# Editing an antibody Fv against a PemK/MazF family toxin

Target, a bacterial type II toxin-antitoxin system PemK/MazF family toxin: MNKGEVWFVEFPLEEDESKSINRPVIVLDENILGVLSVKITKHKARKEDPYDIPIIYWEEASLRLASTARVSKVTLLTKDSFIFKIGNLHPDDLSRIEDMYRKFLKDNGAI

Starting Fv: VH: EVKLVESGGDLVKPGGSLKLSCAASGFTVEDYGMSWVRQTPDKRLEWVATIYQEPGYIYYPDSVKGRFTISRDNAKNTLYLQIDSLKSEDTAIYFCARNEYPRAMEYWGQGTSVTVSS VL: DIVMTQSPATLSVTPGDRVSLSCRASQTLEDLLHWYQQKSHESPRLLIKFATELVSGIPSRFSGSGSGSDFTLSINSVEPEDVGVYYCQNSARVVSTFGGGTKLEIK

Structure prediction before any mutation:
């Protein structure tokens, strides 16, 4: 997996991490521990989550619907979770999401 | 026009083997997820295999894992299902289907009949 | 595996009736639920995708509703050609499962 790729994956459920549901993600990084991934949802960006980023060029990325990247839901996934590649994120959308990820890390004391 | 045509169904004895084919036209088979679904005599539908587009990951349910092998020949635009160690429970009509993202099956073939009987 | 439960098993109706077919999943599917019709001696036919999206060419008397784990297929005025078996399918996991079907028949 490469940064900026959009994949369909088995993603853990918040209420029960032993269960999963198929959904699209954005790949931010791959290392020996896994694949750093940002959750994509069809729901609109929420006011109460400042880390939700609308994906402007969702059609160019081959997503089914206008979609939102939930940067606060970044997850380290194993390679076994990855099912197939959907497409590539437009560079402008990737840039906004990476900037928000850096902000998320700063806001939460991780950098 | 998308079209899928299965063939290769037959009457076989338990423990035998069979290779089913699905000839595709109107699209390139390697660009889509492709599935096999069977319908048993009680009319239940059971998914039995999927091969995805690049990088080509393959999945089976536990009920057929180790006995069934899905493959495709991109040059012939054809999907295959190799069925080994056949059991009476494998008696069914076998359909191939093209997956609509993320896995609705919009296009189905007519099916090919497999009967496992002594 | 996600268990899909359809009810009723059989539904006998008069043409013109409004009917609803139920599909329940053992975990949330969100909207990753699809409906199929199978007429006698035919292949399954996709009617509704993603719980609510009517497939192009399917009559508008068909509709789907629900999300999460409870889903309904509705036919607002049944016609004689609607006789057949209706299946729901989950695509929420790699292992895809179908419900047992609801047989629709005319009295």
């Amino acid at each position: 997996m490469n940064k900026g790729e959009v994949w369909f994956v088995e993603f853990p459920l918040e209420e029960d991490e032993s269960k999963s549901i198929n959904r699209p993600v954005i790949v931010l990084d791959e290392n020996i521990l896994g694949v750093l991934s940002v959750k994509i949802t069809k729901h609109k960006a929420r006011k109460e989550d400042p880390y939700d980023i609308p994906i402007i060029y969702w059609e160019e990325a081959s997503l089914r619907l206008a979609s939102t990247a939930r940067v606060s839901k970044v997850t380290l996934l194993t390679k076994d979770s990855f099912i197939f590649k959907i497409g590539n994120l437009h560079p402008d959308d990737l840039s906004r999401i990476e900037d928000m990820y850096r902000k998320f890390l700063k806001d939460n004391g991780a950098i | 026009e998308v079209k899928l045509v299965e063939s290769g169904g037959d009457l076989v004895k338990p423990g035998g083997s069979l290779k089913l084919s699905c000839a595709a036209s109107g699209f390139t088979v390697e660009d889509y997820g492709m599935s096999w679904v069977r319908q048993t005599p009680d009319k239940r539908l059971e998914w039995v295999a999927t091969i995805y587009q690049e990088p080509g990951y393959i999945y089976y349910p536990d009920s057929v894992k180790g006995r069934f092998t899905i493959s495709r020949d991109n040059a012939k635009n054809t999907l295959y299902l190799q069925i080994d160690s056949l059991k009476s429970e494998d008696t069914a009509i076998y359909f191939c289907a093209r997956n609509e993202y993320p896995r609705a099956m919009e296009y189905w073939g007519q099916g090919t009949s497999v009967t496992v009987s002594s | 595996d996600i268990v899909m439960t359809q009810s009723p098993a059989t539904l006998s109706v008069t043409p013109g009736d409004r009917v609803s077919l139920s599909c329940r999943a053992s975990q949330t599917l969100e909207d990753l639920l699809h409906w199929y019709q199978q007429k006698s001696h035919e292949s399954p036919r996709l009617l509704i995708k993603f719980a609510t999206e009517l497939v192009s060419g399917i009559p508008s008397r068909f509709s789907g509703s629900g999300s999460g784990s409870d889903f309904t297929l509705s036919i607002n005025s049944v016609e004689p050609e609607d006789v057949g078996v209706y299946y729901c399918q989950n695509s929420a996991r790699v292992v895809s499962t179908f419900g047992g079907g609801t047989k629709l028949e005319i009295k």

The site spans target strand residues W7, F8, E10, S20 to R23 and I83 to I86, with loop residues including L13, K19, K42, R64 and F82. Binder residues are marked HC (heavy chain) or LC (light chain), and unmarked residues belong to the target. Numbering is sequential along each chain.

All structures and binding effects here are inferred by computation, not observed. Each mutant is compared with the parent, the best design up to that point.

## HC Y57→L

HC Y57, in CDR-H2, packs against F82 and I83. The mutant is predicted to engage the target less strongly than the parent does. Leucine keeps I83 but loses F82, probably for lack of the ring's reach. The HC Y59 contact with I83, the LC D31 salt bridge to R64 and the LC V94 hydrogen bond to E10 also disappear.

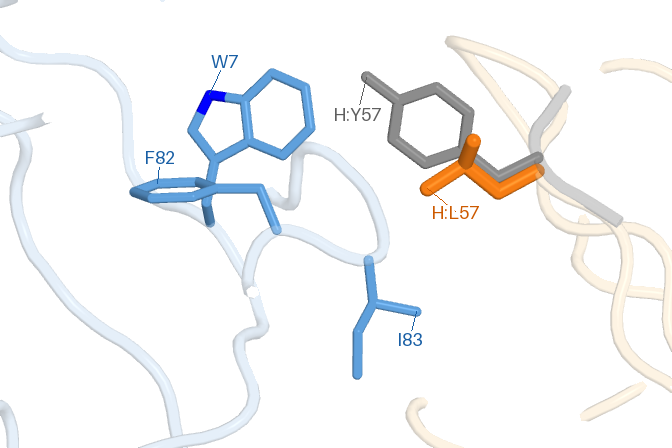
HC Y57→L beside W7, F82 and I83, with the old side chain gray, the new one orange and target residues blue. These views use one predicted model apiece and draw its polar contacts as dashes; the discussion ignores those that don't recur across predictions.

## HC Y52→H

HC Y52, also in CDR-H2, rests on I83 and F84. With the parent as baseline, the edit sharply lowers predicted affinity. No reliable pose emerges. Histidine is smaller and more polar, so it may cover this hydrophobic patch poorly.

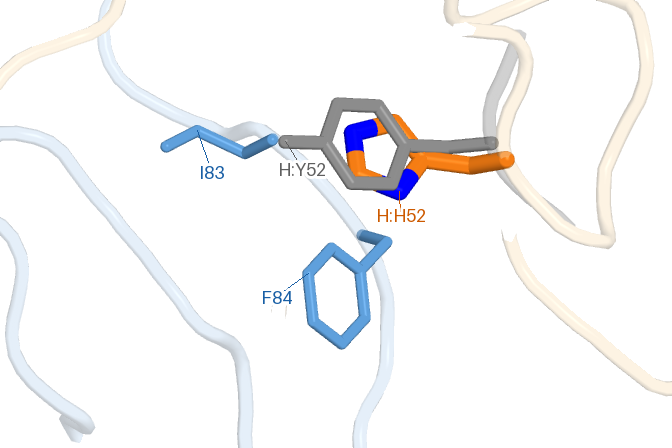
HC Y52→H overlaid on the parent's pose, with I83 and F84.

## HC Y101→M

HC Y101 extends from CDR-H3 to F8, R64, F84 and I86. Interaction with the target is expected to be disfavoured in this mutant. Its placement is uncertain, but a flexible methionine plausibly cannot replace a broad ring lying among hydrophobic side chains and an arginine.

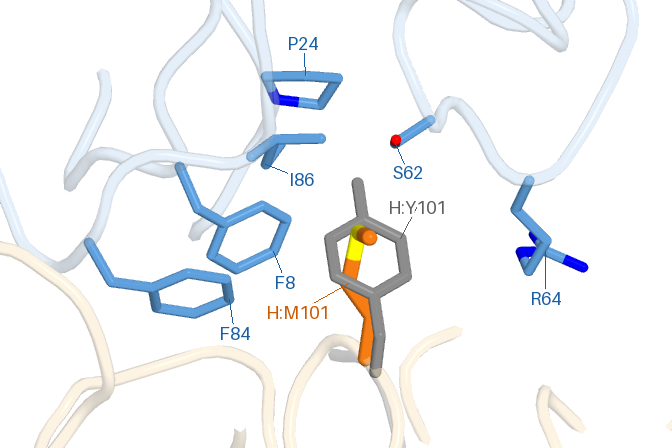
HC Y101→M near F8, R64, F84 and I86.

## HC Y57→D + LC A92→L

HC Y57 covers F82 and I83, while LC A92, in CDR-L3, touches I21 and hydrogen-bonds backbone to backbone with N22. Following these edits, the modelled complex is much less stable and has no dependable pose. Aspartate puts charge against a nonpolar surface, and leucine may crowd the backbone pairing. Either or both could be responsible.

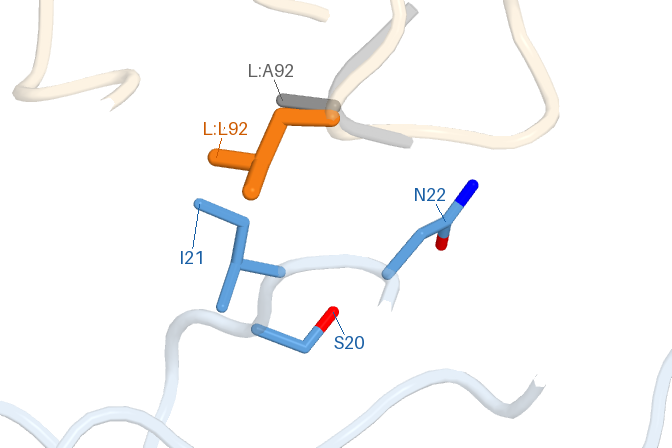
LC A92→L overlaid on the parent's pose, with S20, I21 and N22.

## HC P102→G + LC F50→Y

HC P102, in CDR-H3, contacts F8, and LC F50, in CDR-L2, lies against R64. With both edits, the target is predicted to be held more tightly, and this mutant becomes the parent.

The tyrosine stays on R64, while the glycine has no steady contact. HC R103 and the LC V94 backbone gain hydrogen bonds to N22. HC Y101 leaves F8 and F84, and LC D31 loses its bridge to R64. Glycine may let CDR-H3 resettle, but this mutant cannot separate the two edits.

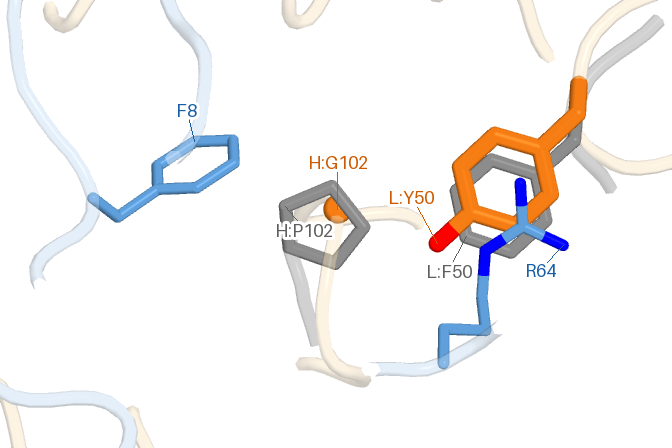
HC P102→G + LC F50→Y, with F8 and R64.

## HC E54→K + LC S91→V

HC E54, in CDR-H2, makes a backbone-to-backbone hydrogen bond with K85, and LC S91, in CDR-L3, grazes N22. The computed binding call is greatly weakened relative to the parent. The mutant cannot be placed with confidence. Lysine could repel K85, and branched valine could crowd the space near N22, but neither effect is isolated.

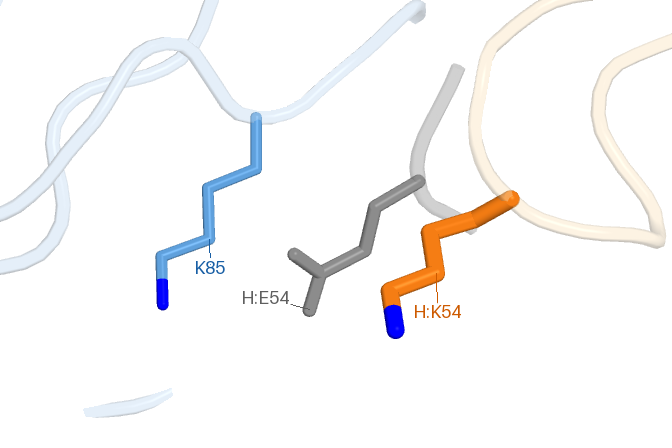
HC E54→K overlaid on the parent's pose, with K85.

## HC Y52→R + LC S91→R

HC Y52 sits on I83 and F84, and LC S91 lies at the edge of N22. This mutant is predicted to engage the target far less strongly than the parent, and its pose is unresolved. Arginine at HC 52, like histidine, probably suits the hydrophobic patch poorly, though the added bulk and charge at LC 91 may share the blame.

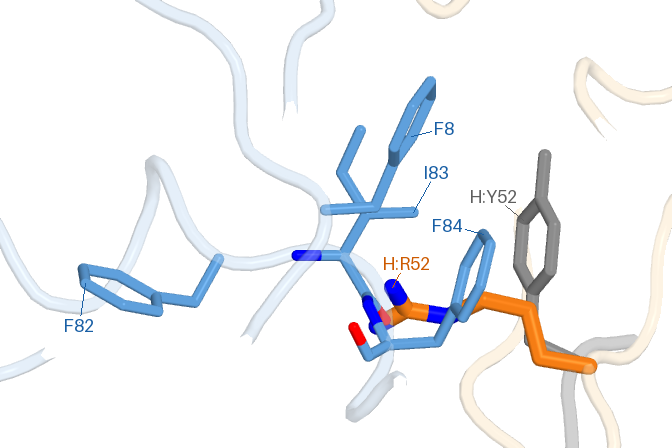
HC Y52→R overlaid on the parent's pose, with F8, F82, I83 and F84.

## LC L29→I

LC L29, in CDR-L1, only brushes I21. Against the parent, the edit lowers computed affinity by a large margin. Isoleucine makes no steady target contact, and nearby LC Q27 loses its packing on L13 and K19 and its hydrogen bond to the S20 backbone. The leucine probably shapes the loop, and moving the branch closer to the backbone may disturb that shape.

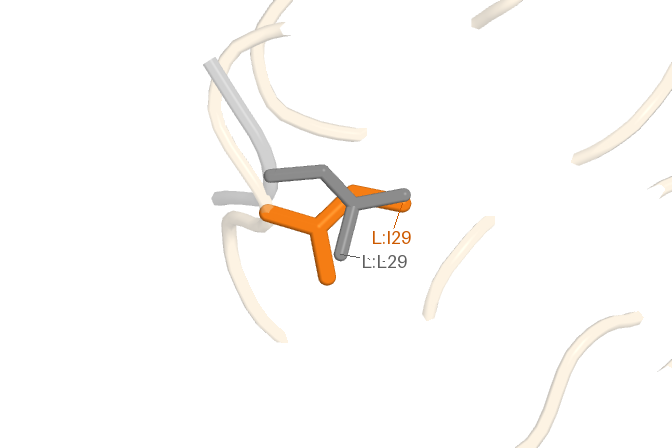
LC L29→I with the parent overlaid on the mutant's pose and no target residue close enough to draw.

## LC Y50→F

LC Y50 packs against R64, and this edit restores the starting phenylalanine while keeping HC G102. Interaction is predicted to be strongly disfavoured, with no trustworthy pose. The hydroxyl therefore seems to matter in this background, and HC P102→G alone does not account for the earlier gain. The contacts do not explain why, since both rings have packed on R64.

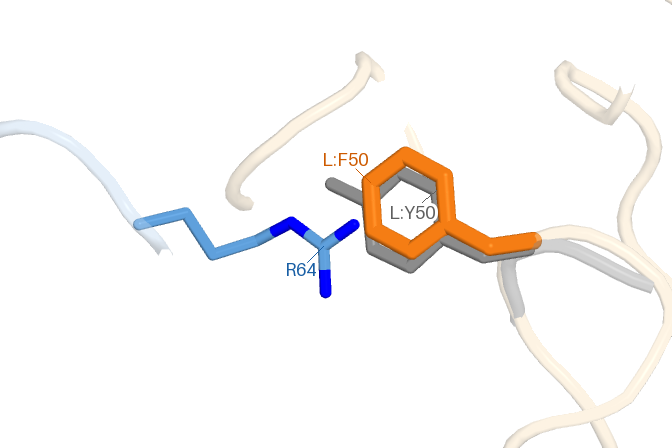
LC Y50→F overlaid on the parent's pose, with R64.

## HC R103→Q

HC R103, in CDR-H3, packs on N22 and hydrogen-bonds to it. Following the edit, the complex is computed to be more stable, and the mutant becomes the parent.

Glutamine packs on F8 instead. LC L32 gains contact with I21, and the LC S91 backbone bonds to N22. LC A92 and LC V94 each lose a backbone hydrogen bond to N22, and LC Q27 loses L13. A shorter, neutral side chain may fit better beside F8 while leaving room around N22.

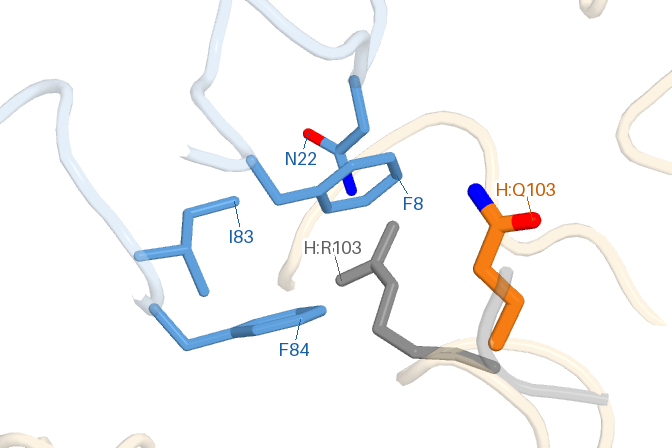
HC R103→Q, with F8, N22, I83 and F84.

## LC D31→R

LC D31, in CDR-L1, forms a salt bridge with K42. Should this edit be adopted, the target is expected to be held far more weakly. The Fv takes a different pose, in which arginine pairs with D80 and bonds to the K79 backbone. Repulsion from K42 likely works against the original arrangement, and the new contacts do not compensate.

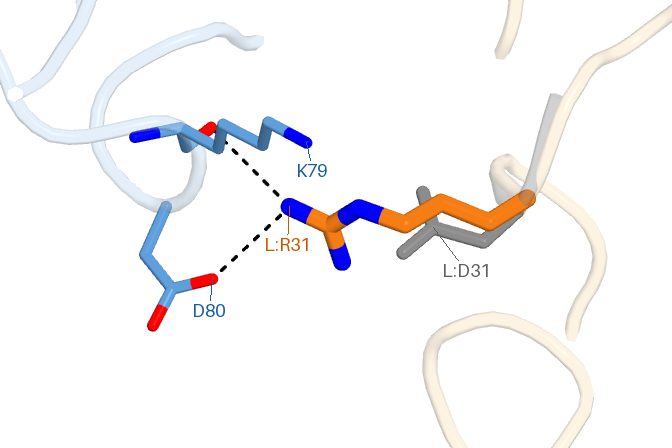
LC D31→R with the parent overlaid on the mutant's pose, beside K79 and D80.

## HC G102→Q

HC G102 makes only glancing contact with F84. The predicted binding call is weakened relative to the parent. The new glutamine reaches F8, but HC Q103 comes off that ring and HC Y59 loses I83. The neighbouring glutamines appear to compete for the same surface.

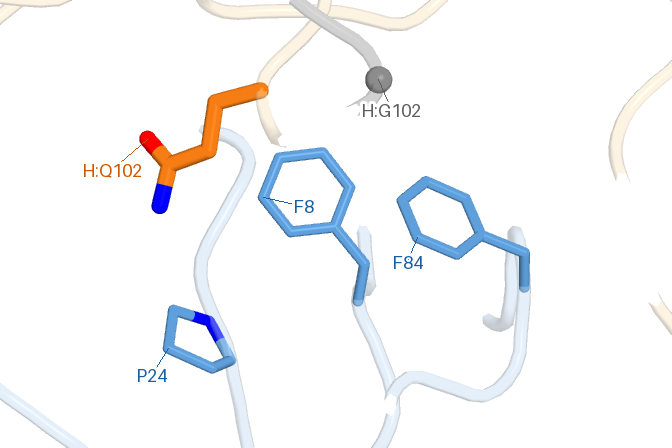
HC G102→Q, with F8, P24 and F84.

## LC E30→Y

LC E30, in CDR-L1, packs on I21 and forms a salt bridge with R23. In the model, the mutant engages the target less strongly than the parent does. Tyrosine keeps I21, and the LC R93 backbone gains a hydrogen bond to N22. The lost charge pairing with R23 probably outweighs that gain.

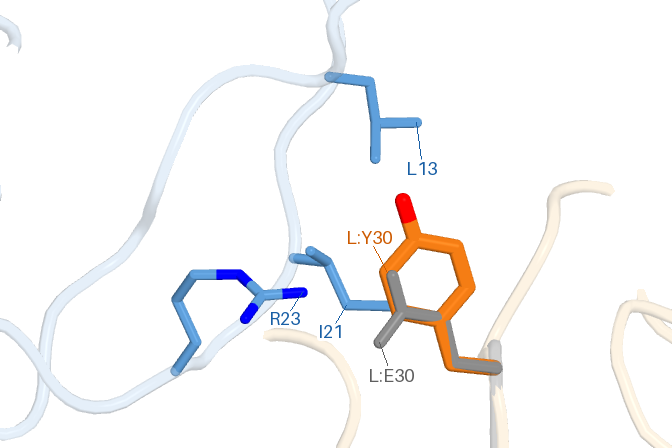
LC E30→Y, with L13, I21 and R23.

## HC E54→K + HC Y57→L

HC E54 pairs with the K85 backbone, and HC Y57 lies on F82 and I83. Taking the parent as baseline, these edits lower predicted affinity. Lysine only skims F84 and K85, without the backbone bond, and leucine again loses F82. HC Y57→L was unfavourable alone in the starting design, so the lysine's share is unclear.

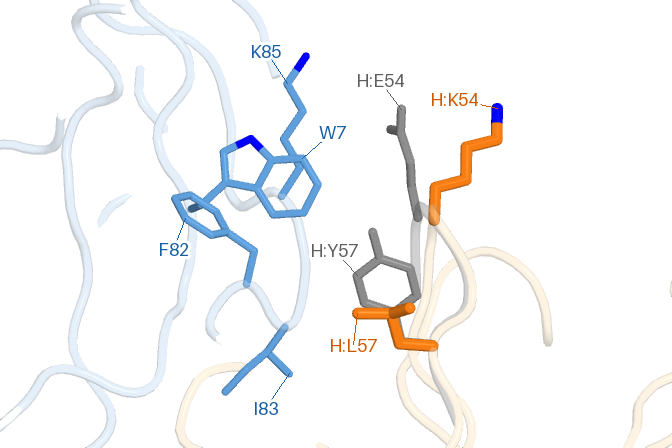
HC E54→K + HC Y57→L, with W7, F82, I83 and K85.

## HC Q53→Y

HC Q53, in CDR-H2, packs against F84. Interaction is computed to be disfavoured in this mutant. Tyrosine keeps F84, HC Y57 shifts from F82 to F84, and hydrogen bonds appear from HC Y59 to the I83 backbone and from the LC R93 backbone to N22. However, HC E54 loses its K85 bond and HC P55 leaves W7. The larger ring seems to displace the loop.

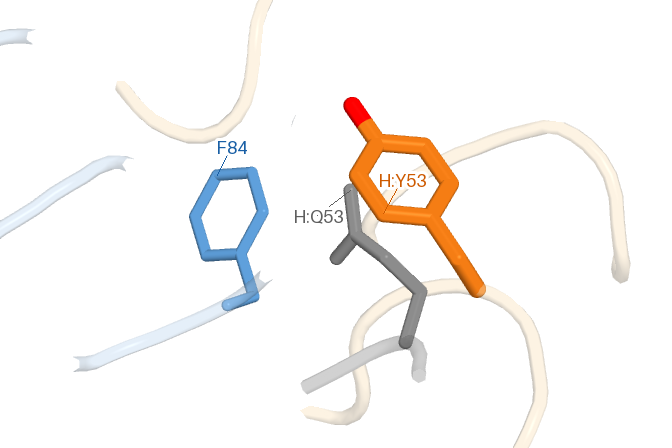
HC Q53→Y beside F84.

## LC L32→Q

LC L32, in CDR-L1, touches I21 and N22. Following the edit, the predicted complex is more stable, and the mutant becomes the parent. Glutamine gives up I21 but still packs on N22 and adds a hydrogen bond to its backbone. The amide likely satisfies a polar group that leucine could only cover.

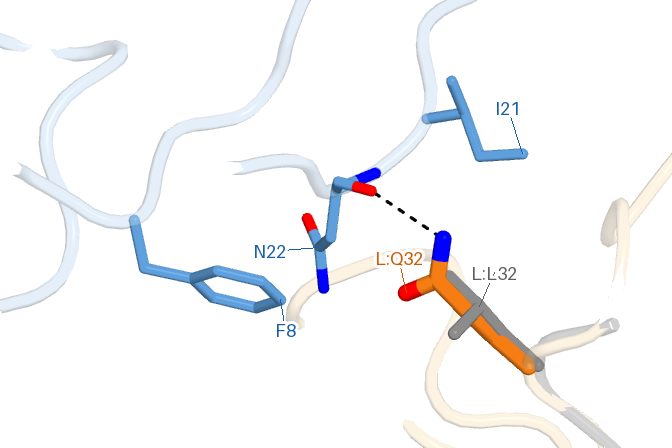
LC L32→Q, with F8, I21 and N22.

## HC E100→D

HC E100, in CDR-H3, is just within reach of R64. With this edit, the target is predicted to be held more weakly. Aspartate has no steady target contact. It keeps the charge but is a methylene shorter, which may weaken attraction to R64, although so light a contact is only a tentative explanation.

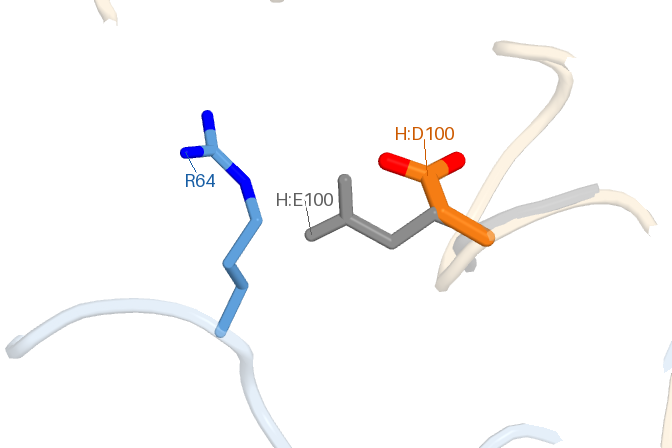
HC E100→D near R64.

## The final design and what the target wants

The best design carries HC P102→G + HC R103→Q + LC L32→Q + LC F50→Y. It has a confidently modelled interface and is predicted to bind far better than the start.

Final Fv: VH: EVKLVESGGDLVKPGGSLKLSCAASGFTVEDYGMSWVRQTPDKRLEWVATIYQEPGYIYYPDSVKGRFTISRDNAKNTLYLQIDSLKSEDTAIYFCARNEYGQAMEYWGQGTSVTVSS VL: DIVMTQSPATLSVTPGDRVSLSCRASQTLEDQLHWYQQKSHESPRLLIKYATELVSGIPSRFSGSGSGSDFTLSINSVEPEDVGVYYCQNSARVVSTFGGGTKLEIK

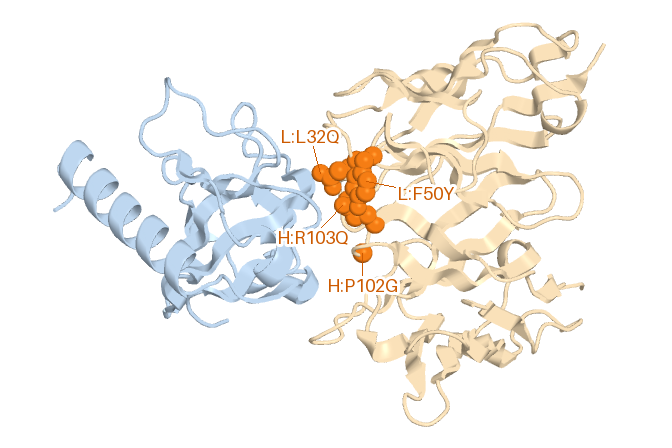
The final complex, with the target pale blue, the binder pale orange and side chains that differ from the start as orange spheres.

On the hydrophobic stretch from F82 to F84, the predictions favour tyrosines at HC 52 and HC 57. Glutamine at HC 53 appears to leave HC E54 paired with the K85 backbone and HC P55 on W7. In CDR-H3, they favour glutamate at HC 100, tyrosine at HC 101 against R64 and I86, and glycine at HC 102 beside a neutral glutamine at HC 103 that covers F8.

On the light chain, they favour acidic side chains at LC 30 and LC 31, facing R23 and K42, and tyrosine at LC 50 against R64. Glutamine at LC 32 joins the backbones of LC S91 and LC A92 in bonding to N22, while leucine at LC 29 seems to support CDR-L1. The salt bridges from LC E53 to R64 and from LC R93 to E10 are present in both the starting and final models, but remain untested.

The predictions argue against replacing the interface tyrosines, removing or reversing the CDR-L1 negative charges, and adding bulk at HC 53 or HC 102. Larger residues at LC 91 and LC 92 are also suspect, though tried only alongside other edits. Even conservative swaps at lightly contacting positions, such as LC 29 and HC 100, can cost predicted affinity.